# Fitting a helical minibinder to a Rhizobium antitoxin

A phenylalanine stood out from the strands at this site on the target, an antitoxin from Rhizobium. Around it lay valines, a threonine and a histidine, and the neighbouring loops carried serines, a lysine and an arginine. The binder was a helical protein of 83 residues. Every structure and binding outcome here came from prediction, and none was measured.

Target sequence: MLPKFVTAFLKSSGNQGVVVMEHDGTHRVIVVDQEALREMSNPPRADETRLQQSIGAICEIATTKILRGGRSPHSRIAVSASDVAAWKLDQSKLH

Starting binder sequence: SNMTLEEMQAELERIKRRHREAKERGPAAVAEVIREAEELRRIVEDILHNPESQRRARRAFGPGAIAALYRIAAALEDIEEDQ

Modelled complex:
Amino acid sequence: MLPKFVTAFLKSSGNQGVVVMEHDGTHRVIVVDQEALREMSNPPRADETRLQQSIGAICEIATTKILRGGRSPHSRIAVSASDVAAWKLDQSKLH
Amino acid sequence: SNMTLEEMQAELERIKRRHREAKERGPAAVAEVIREAEELRRIVEDILHNPESQRRARRAFGPGAIAALYRIAAALEDIEEDQ
């Protein structure tokens, strides 16, 4: 099932990014910490621009965690720097 | 609740200001503001968790309403966590 993007923004505190996607008919809230955002960019940055550029990857990572984890439809999905690193490794194997 | 999106946004800004002031006054004042934030967040999330309410909000407040509501909810959550 392909997720549908809803919205994304940095929290006003600046400590996390938020991505909302529709997956399997429900909205899923994804929280992305600063280290994950830095891991997704070169040079490493954790700003609004990096978040917007990374929406596709973030949604892909979150969808994988949903399918593996069996999380409830109301729980938030965390994307950590470890999740990003693993995703990047998987992407390199496709080349 | 019969709050418009503009009223919810204004209430959020008022809660933010009161939170900054309450931190100077002590834990009881902070607790009061946290309760106000929780009440508004519940109103916002009730809209976001119901597809019919989402459609009504989009119709009433415009195509950006859902995104704005998620931003409000996230800001309130930050206030509730910043005790």
């Amino acid at each position: 099932m392909l997720p549908k993007f809803v919205t994304a923004f940095l929290k006003s505190s600046g400590n996390q990014g938020v991505v909302v996607m529709e997956h399997d008919g429900t909205h899923r809230v994804i929280v992305v910490d600063q280290e994950a955002l830095r891991e997704m960019s070169n040079p490493p940055r954790a700003d609004e621009t990096r978040l917007q550029q990374s929406i596709g990857a973030i949604c892909e990572i979150a969808t994988t965690k949903i399918l593996r984890g069996g999380r409830s439809p109301h729980s938030r999905i965390a994307v950590s720097a470890s999740d990003v690193a693993a995703w990047k490794l998987d992407q390199s194997k496709l080349h | 609740s019969n709050m418009t999106l503009e009223e919810m946004q204004a209430e959020l800004e008022r809660i933010k200001r009161r939170h900054r002031e309450a931190k100077e006054r002590g834990p009881a004042a902070v607790a009061e503001v946290i309760r106000e934030a929780e009440e508004l967040r519940r109103i916002v999330e009730d809209i976001l968790h119901n597809p019919e309410s989402q459609r009504r909000a989009r119709r009433a407040f415009g195509p950006g309403a859902i995104a704005a509501l998620y931003r409000i909810a996230a800001a309130l959550e930050d206030i509730e966590e910043d005790q």

In the starting model, the binder met the target through helix 4. Its A67, Y70, R71 and A74 lay against the strands, while E77 and D78 reached the target's loop residues R76 and K11, respectively. Each variant was made from, and compared with, the parent sequence, meaning the best binder up to that point.

## The strand histidine and the loop arginine

The run began with Q54→R in binder helix 3, where the glutamine had only grazed target H27. Swapped into the parent sequence, the mutation boosted predicted binding. The arginine lay against H27, probably because its longer side chain could span the gap from helix 3 to the ring. R54 was carried forward.

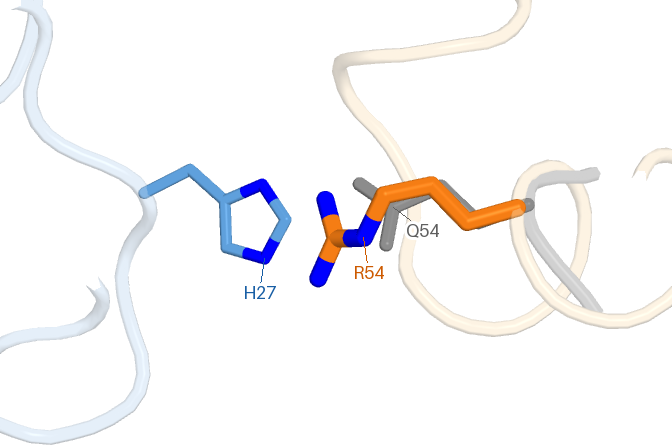
Q54→R beside target H27, with the old side chain in gray, the new one in orange and target residues in blue. Only one of the repeated predictions is pictured each time, with dashes for its possible hydrogen bonds; only those that persist from model to model count as bonds in the text.

E77→A replaced the helix 4 glutamate that had formed a salt bridge with target R76. For this variant, predicted affinity fell relative to the parent sequence. The alanine made no lasting contact with the target, which suggested that the charge pair had been contributing.

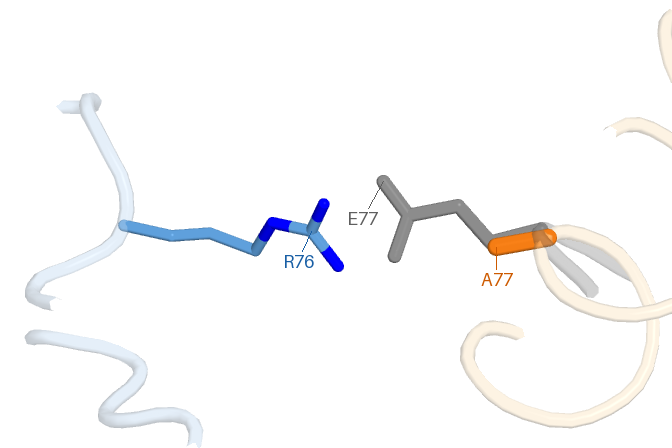
E77→A, shown with target R76.

R54→N put a short amide in place of the arginine resting on target H27. The variant was predicted to come out far behind the parent sequence. It could not be placed reliably on the target, so there were no new contacts to read. A loss of reach was plausible, though that alone hardly explained so large a drop.

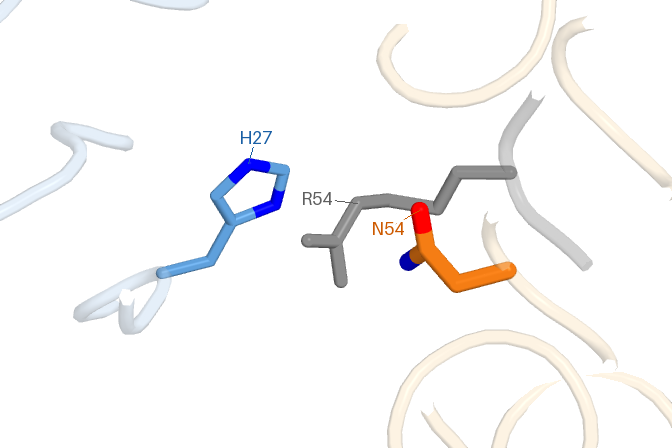
R54→N, shown with target H27.

## The lysine–serine loop and the adjoining strands

R54→P and D78→E came together. The binder's arginine had leaned on target H27, while its aspartate had lain against target K11 in a salt bridge and hydrogen-bonded to S13. The pair impaired predicted binding. P54 had no stable partner, and E78 gave up K11 for hydrogen bonds to target S12 and S13, also contacting the S13 backbone. Binder Y70 lost touch with target T7. Either mutation could have been responsible, and proline might also have disturbed helix 3.

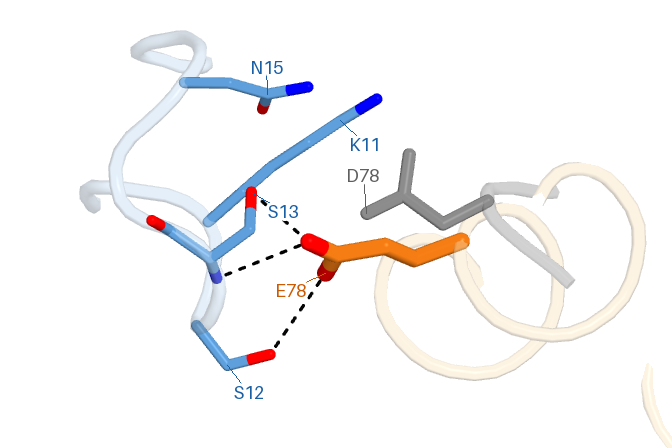
D78→E beside target K11, S12, S13 and N15.

A74→I enlarged a binder alanine that had sat against target F9 and K11. Computed affinity stayed about level, and the parent sequence kept its alanine. The isoleucine still touched K11 but traded F9 for target V18, while binder D78 lost its hydrogen bond to target S13. There seemed to be room for the larger side chain, with gains and losses roughly cancelling.

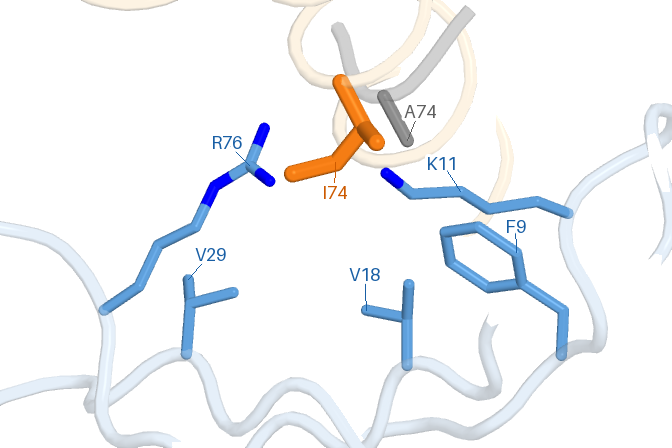
A74→I among target F9, K11, V18, V29 and R76.

R54→W set an aromatic ring where the arginine had met target H27. The prediction put this variant behind the parent sequence. Tryptophan also lay against H27, but binder Y70 came away from target T7, and binder D78 switched its hydrogen bond from target S13 to S12. Contact with the histidine was apparently not enough, and the rigid indole may have shifted the seating of helix 4.

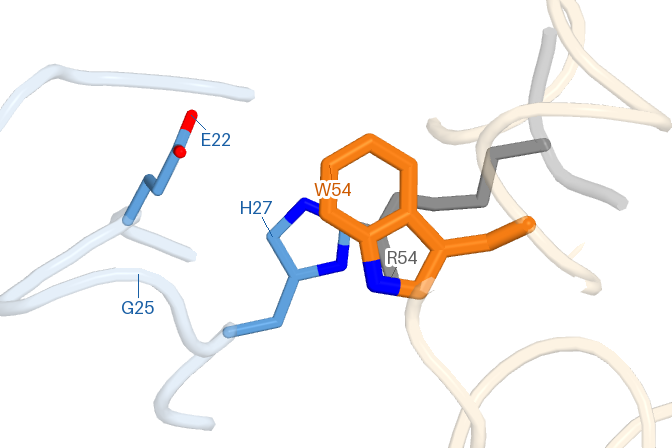
R54→W near target E22, G25 and H27.

## The arginine loop and the strand threonine

E77→K reversed the charge of the binder residue that had paired with target R76. In the parent sequence, this mutation severely impaired predicted binding. The model gave no trustworthy arrangement of the complex. The likely cause was that an attraction had become a repulsion, which would explain why lysine fared worse than alanine had.

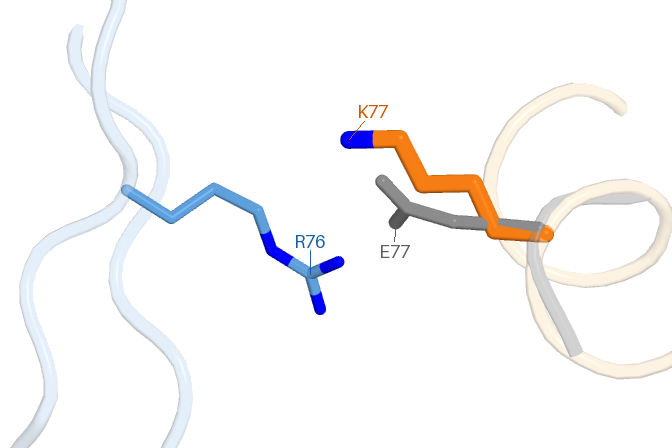
E77→K beside target R76, with the variant laid onto the earlier design's pose.

H49→T and E81→N altered the margins of the binder. H49, in helix 2, had brushed target H74, and E81, in helix 4, had made no consistent contact. For this variant, predicted affinity fell. Neither new residue engaged the target, and binder Y70 no longer rested against target H27. The contacts did not show which mutation mattered or how the effect reached the tyrosine.

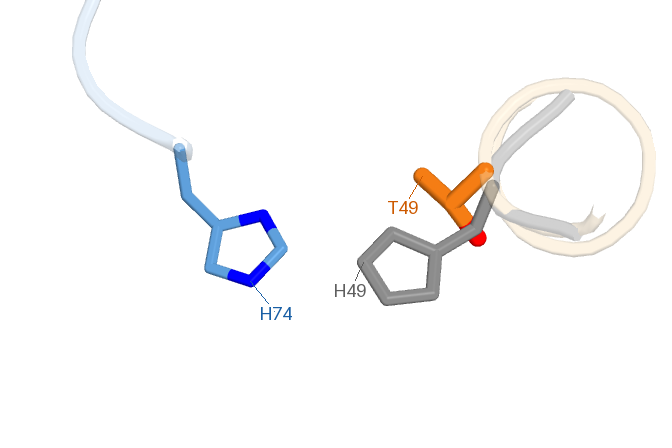
H49→T, shown with target H74.

A67→S and A73→E made helix 4 more polar. A67 had lain against target T7, whereas A73 had no regular partner. The variant was predicted to come out ahead of the parent sequence. S67 kept the contact with T7 and added a hydrogen bond, and E73 formed a salt bridge with target R76. Both made chemical sense, since a small hydroxyl suits a threonine and an arginine can engage more than one carboxylate, but their shares of the gain could not be separated. Both were carried forward alongside R54.

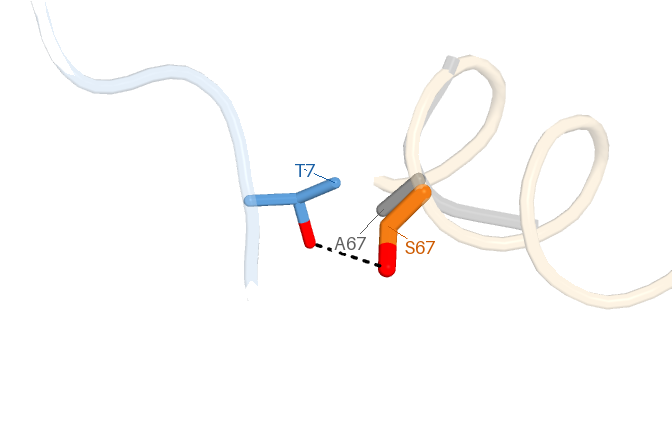
A67→S, shown with target T7.

## The strand face and its flanking loops

Y70→F removed the hydroxyl from the binder tyrosine, which had lain across target T7, F9, V20, H27 and V29 and hydrogen-bonded to H27. The mutation sharply weakened predicted binding. No dependable pose emerged. Because phenylalanine kept the ring, the result pointed to the hydroxyl, whose bond to H27 may have held the ring in register on an otherwise largely hydrophobic patch.

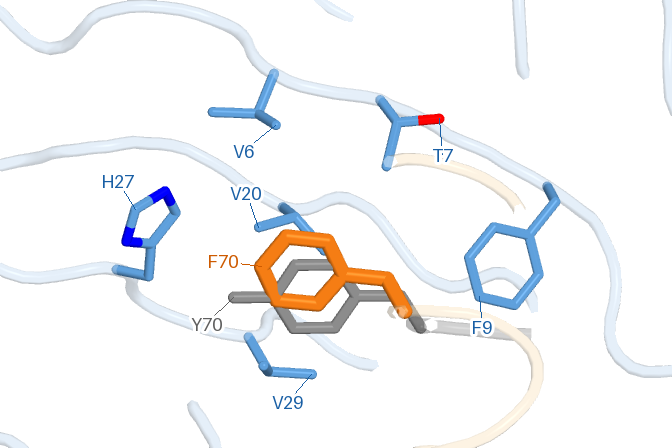
Y70→F among target V6, T7, F9, V20, H27 and V29.

D78→E was then made alone, lengthening the acid that had formed a salt bridge with target K11 and a hydrogen bond with S13. Modelled affinity stayed about level, and D78 remained in the parent sequence. The glutamate lay against K11 without the salt bridge and hydrogen-bonded to S13 and the backbone of S12, while binder A74 lost its contact with K11. The loop seemed to offer enough alternative partners to compensate.

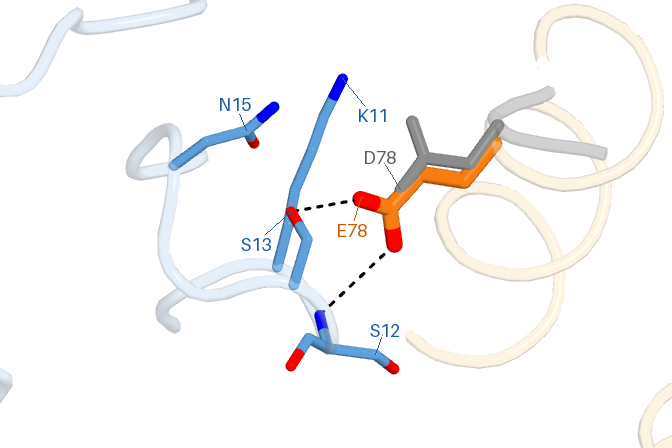
D78→E with target loop residues K11, S12, S13 and N15.

E77→S exchanged the glutamate paired with target R76 for a small, neutral, polar residue. This variant was expected to trail the parent sequence. The serine scarcely reached R76. As with alanine, the missing charge was the likely cost, and the presence of binder E73 had apparently not made an acid at 77 redundant.

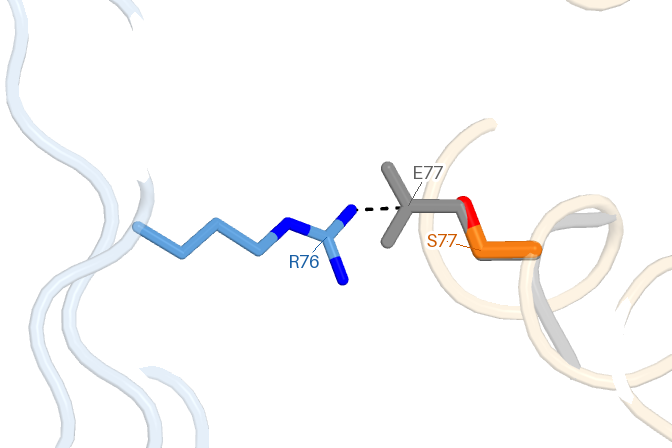
E77→S, shown with target R76.

R71→Y replaced the binder arginine that had lain along target F9. Swapped into the parent sequence, it greatly impaired predicted binding. The binder's placement became too uncertain for contacts to be assigned. Aromatic rings often pair well, but a stiff tyrosine may not have fitted where a flexible chain had.

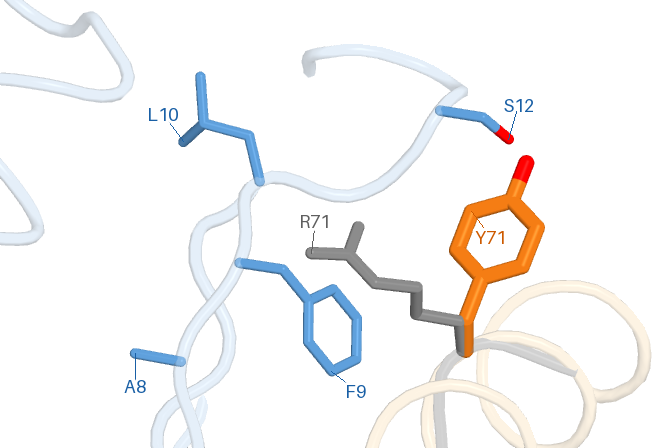
R71→Y near target A8, F9, L10 and S12, with the variant laid onto the earlier design's pose.

S67→G and E73→L changed the serine hydrogen-bonded to target T7 and the glutamate bridged to target R76. Predicted affinity dropped relative to the parent sequence. G67 only skimmed target T7 and F9, and L73 made just a glancing contact with R76. The loss of either polar interaction could have accounted for this, as could the poor helix propensity of glycine.

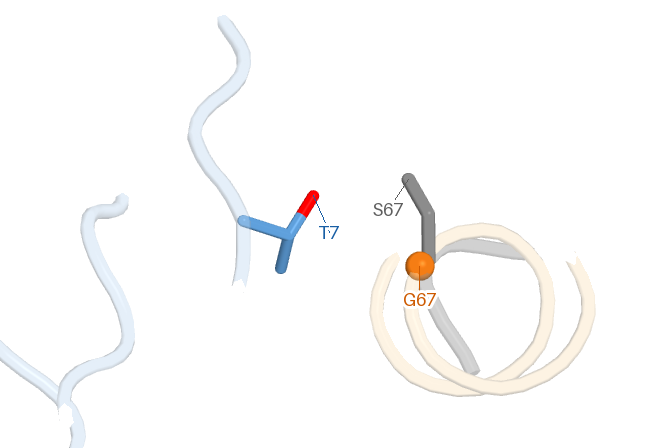
S67→G, shown with target T7.

R71→K substituted another basic residue for the arginine on target F9. The prediction placed it about level with the parent sequence, which retained R71. The lysine also lay against F9. Taken with the tyrosine result, this suggested that a long, flexible, positively charged side chain suited the position and that the guanidinium group itself was dispensable.

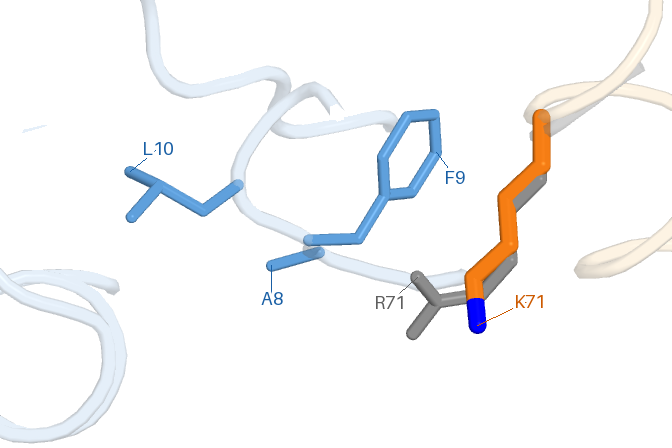
R71→K beside target A8, F9 and L10.

## The acidic end of helix 4

E77→D shortened by a methylene the acid paired with target R76. The mutation boosted predicted binding, and D77 was carried forward. The aspartate preserved the salt bridge. Elsewhere, R41 of binder helix 2 came close to the like-charged R76, and binder Y70 lost its contact with target T7. Neither shift looked favorable, so the contacts did not explain the gain, although a shorter acid might have given up less freedom in forming the bridge.

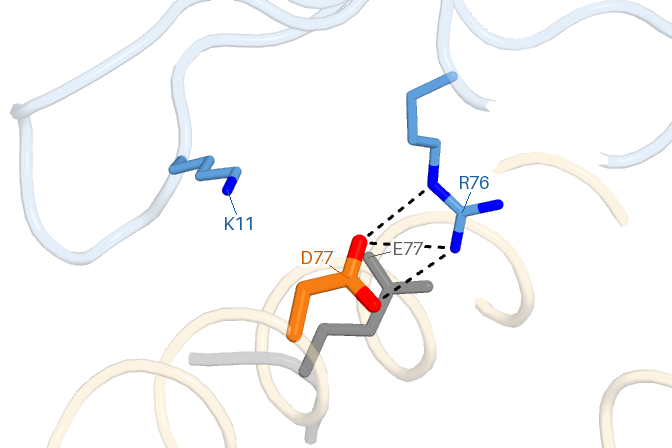
E77→D, shown with target K11 and R76.

R71→I was combined with D78→E. The arginine had rested on target F9, and the aspartate had held target K11 by a salt bridge and S13 by a hydrogen bond. For this variant, computed affinity fell steeply. I71 still touched F9, while E78 lay against K11 without a salt bridge and hydrogen-bonded to target S12. Since D78→E alone had been roughly neutral, suspicion fell on the branched, uncharged isoleucine. That comparison had used an earlier parent sequence, however, and R71→I was never tried alone.

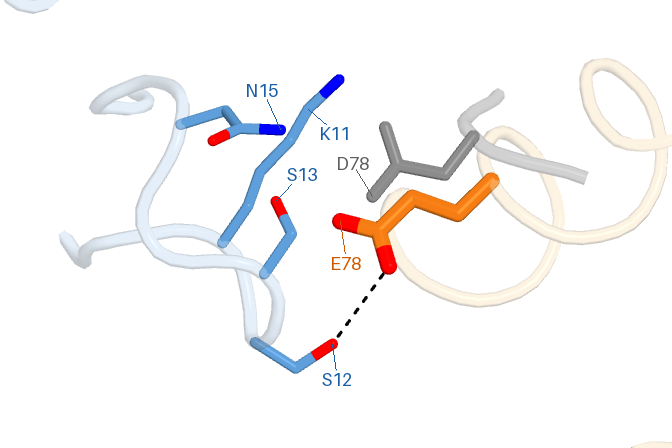
D78→E in the double variant, beside target K11, S12, S13 and N15.

D78→Q put a neutral amide in place of the acid that had engaged target K11 and S13. The variant was predicted to finish far behind the parent sequence. The glutamine touched K11 and hydrogen-bonded to target S12 and S13, much as glutamate had on its own. Given their similar shapes, charge was the likeliest difference: an acid near K11 may have helped even without a direct salt bridge.

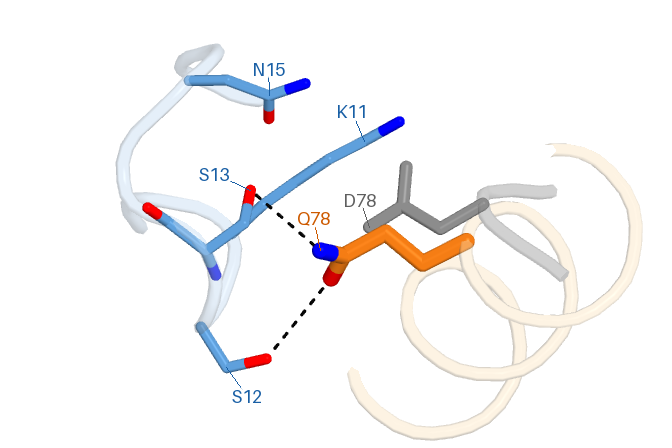
D78→Q beside target K11, S12, S13 and N15.

E73→Q and D77→N converted the binder acids paired with target R76 into their amides. Together they severely impaired predicted binding. The binder adopted a different pose, in which Q73 hydrogen-bonded to the backbone of target P3 and F5 and lay against K4, while N77 only brushed K4 and F5. Neutralizing both acids had probably released the hold on R76 that helped orient the helix.

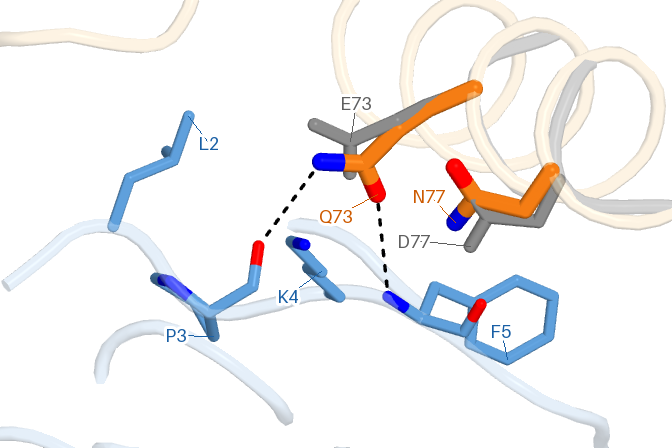
E73→Q and D77→N near target L2, P3, K4 and F5, with the old binder laid onto the new pose.

## The whole interface

The best design overall carried Q54→R, A67→S, A73→E and E77→D. Its predicted binding was far better than that of the starting design, and its interface was modelled with confidence.

Final binder sequence: SNMTLEEMQAELERIKRRHREAKERGPAAVAEVIREAEELRRIVEDILHNPESRRRARRAFGPGAISALYRIEAALDDIEEDQ

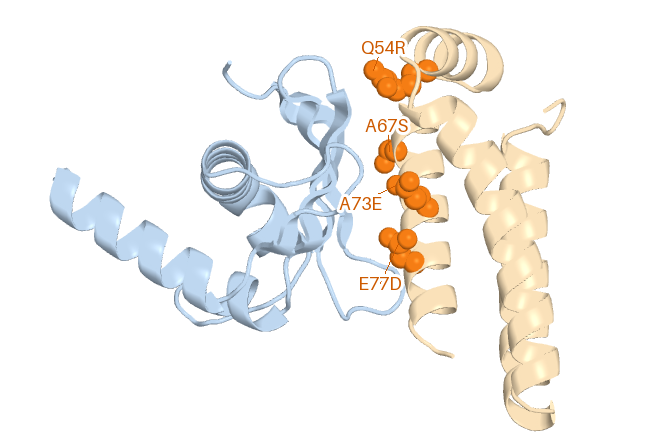
The final complex, with the target in pale blue, the binder in pale orange and the side chains that differ from the start as orange spheres.

On the target's strands, the predictions favored a tyrosine at binder position 70, with its ring on target F9, V20, H27 and V29 and its hydroxyl bonded to H27. Arginine was the best residue tried at binder position 54, and in the final model it too touched and hydrogen-bonded to H27. Binder position 71 took arginine or lysine against target F9, and position 74 accepted alanine or isoleucine. Serine at 67, facing target T7, was favored jointly with glutamate at 73.

At the target's basic loops, the predictions favored negative charge on the binder: glutamate at 73 and preferably aspartate at 77 for target R76, and an acid at 78 for target K11 and the adjacent serines. They argued against neutralizing these acids, reversing the charge at 77 or removing the hydroxyl at 70, and against asparagine or tryptophan at 54 and tyrosine at 71.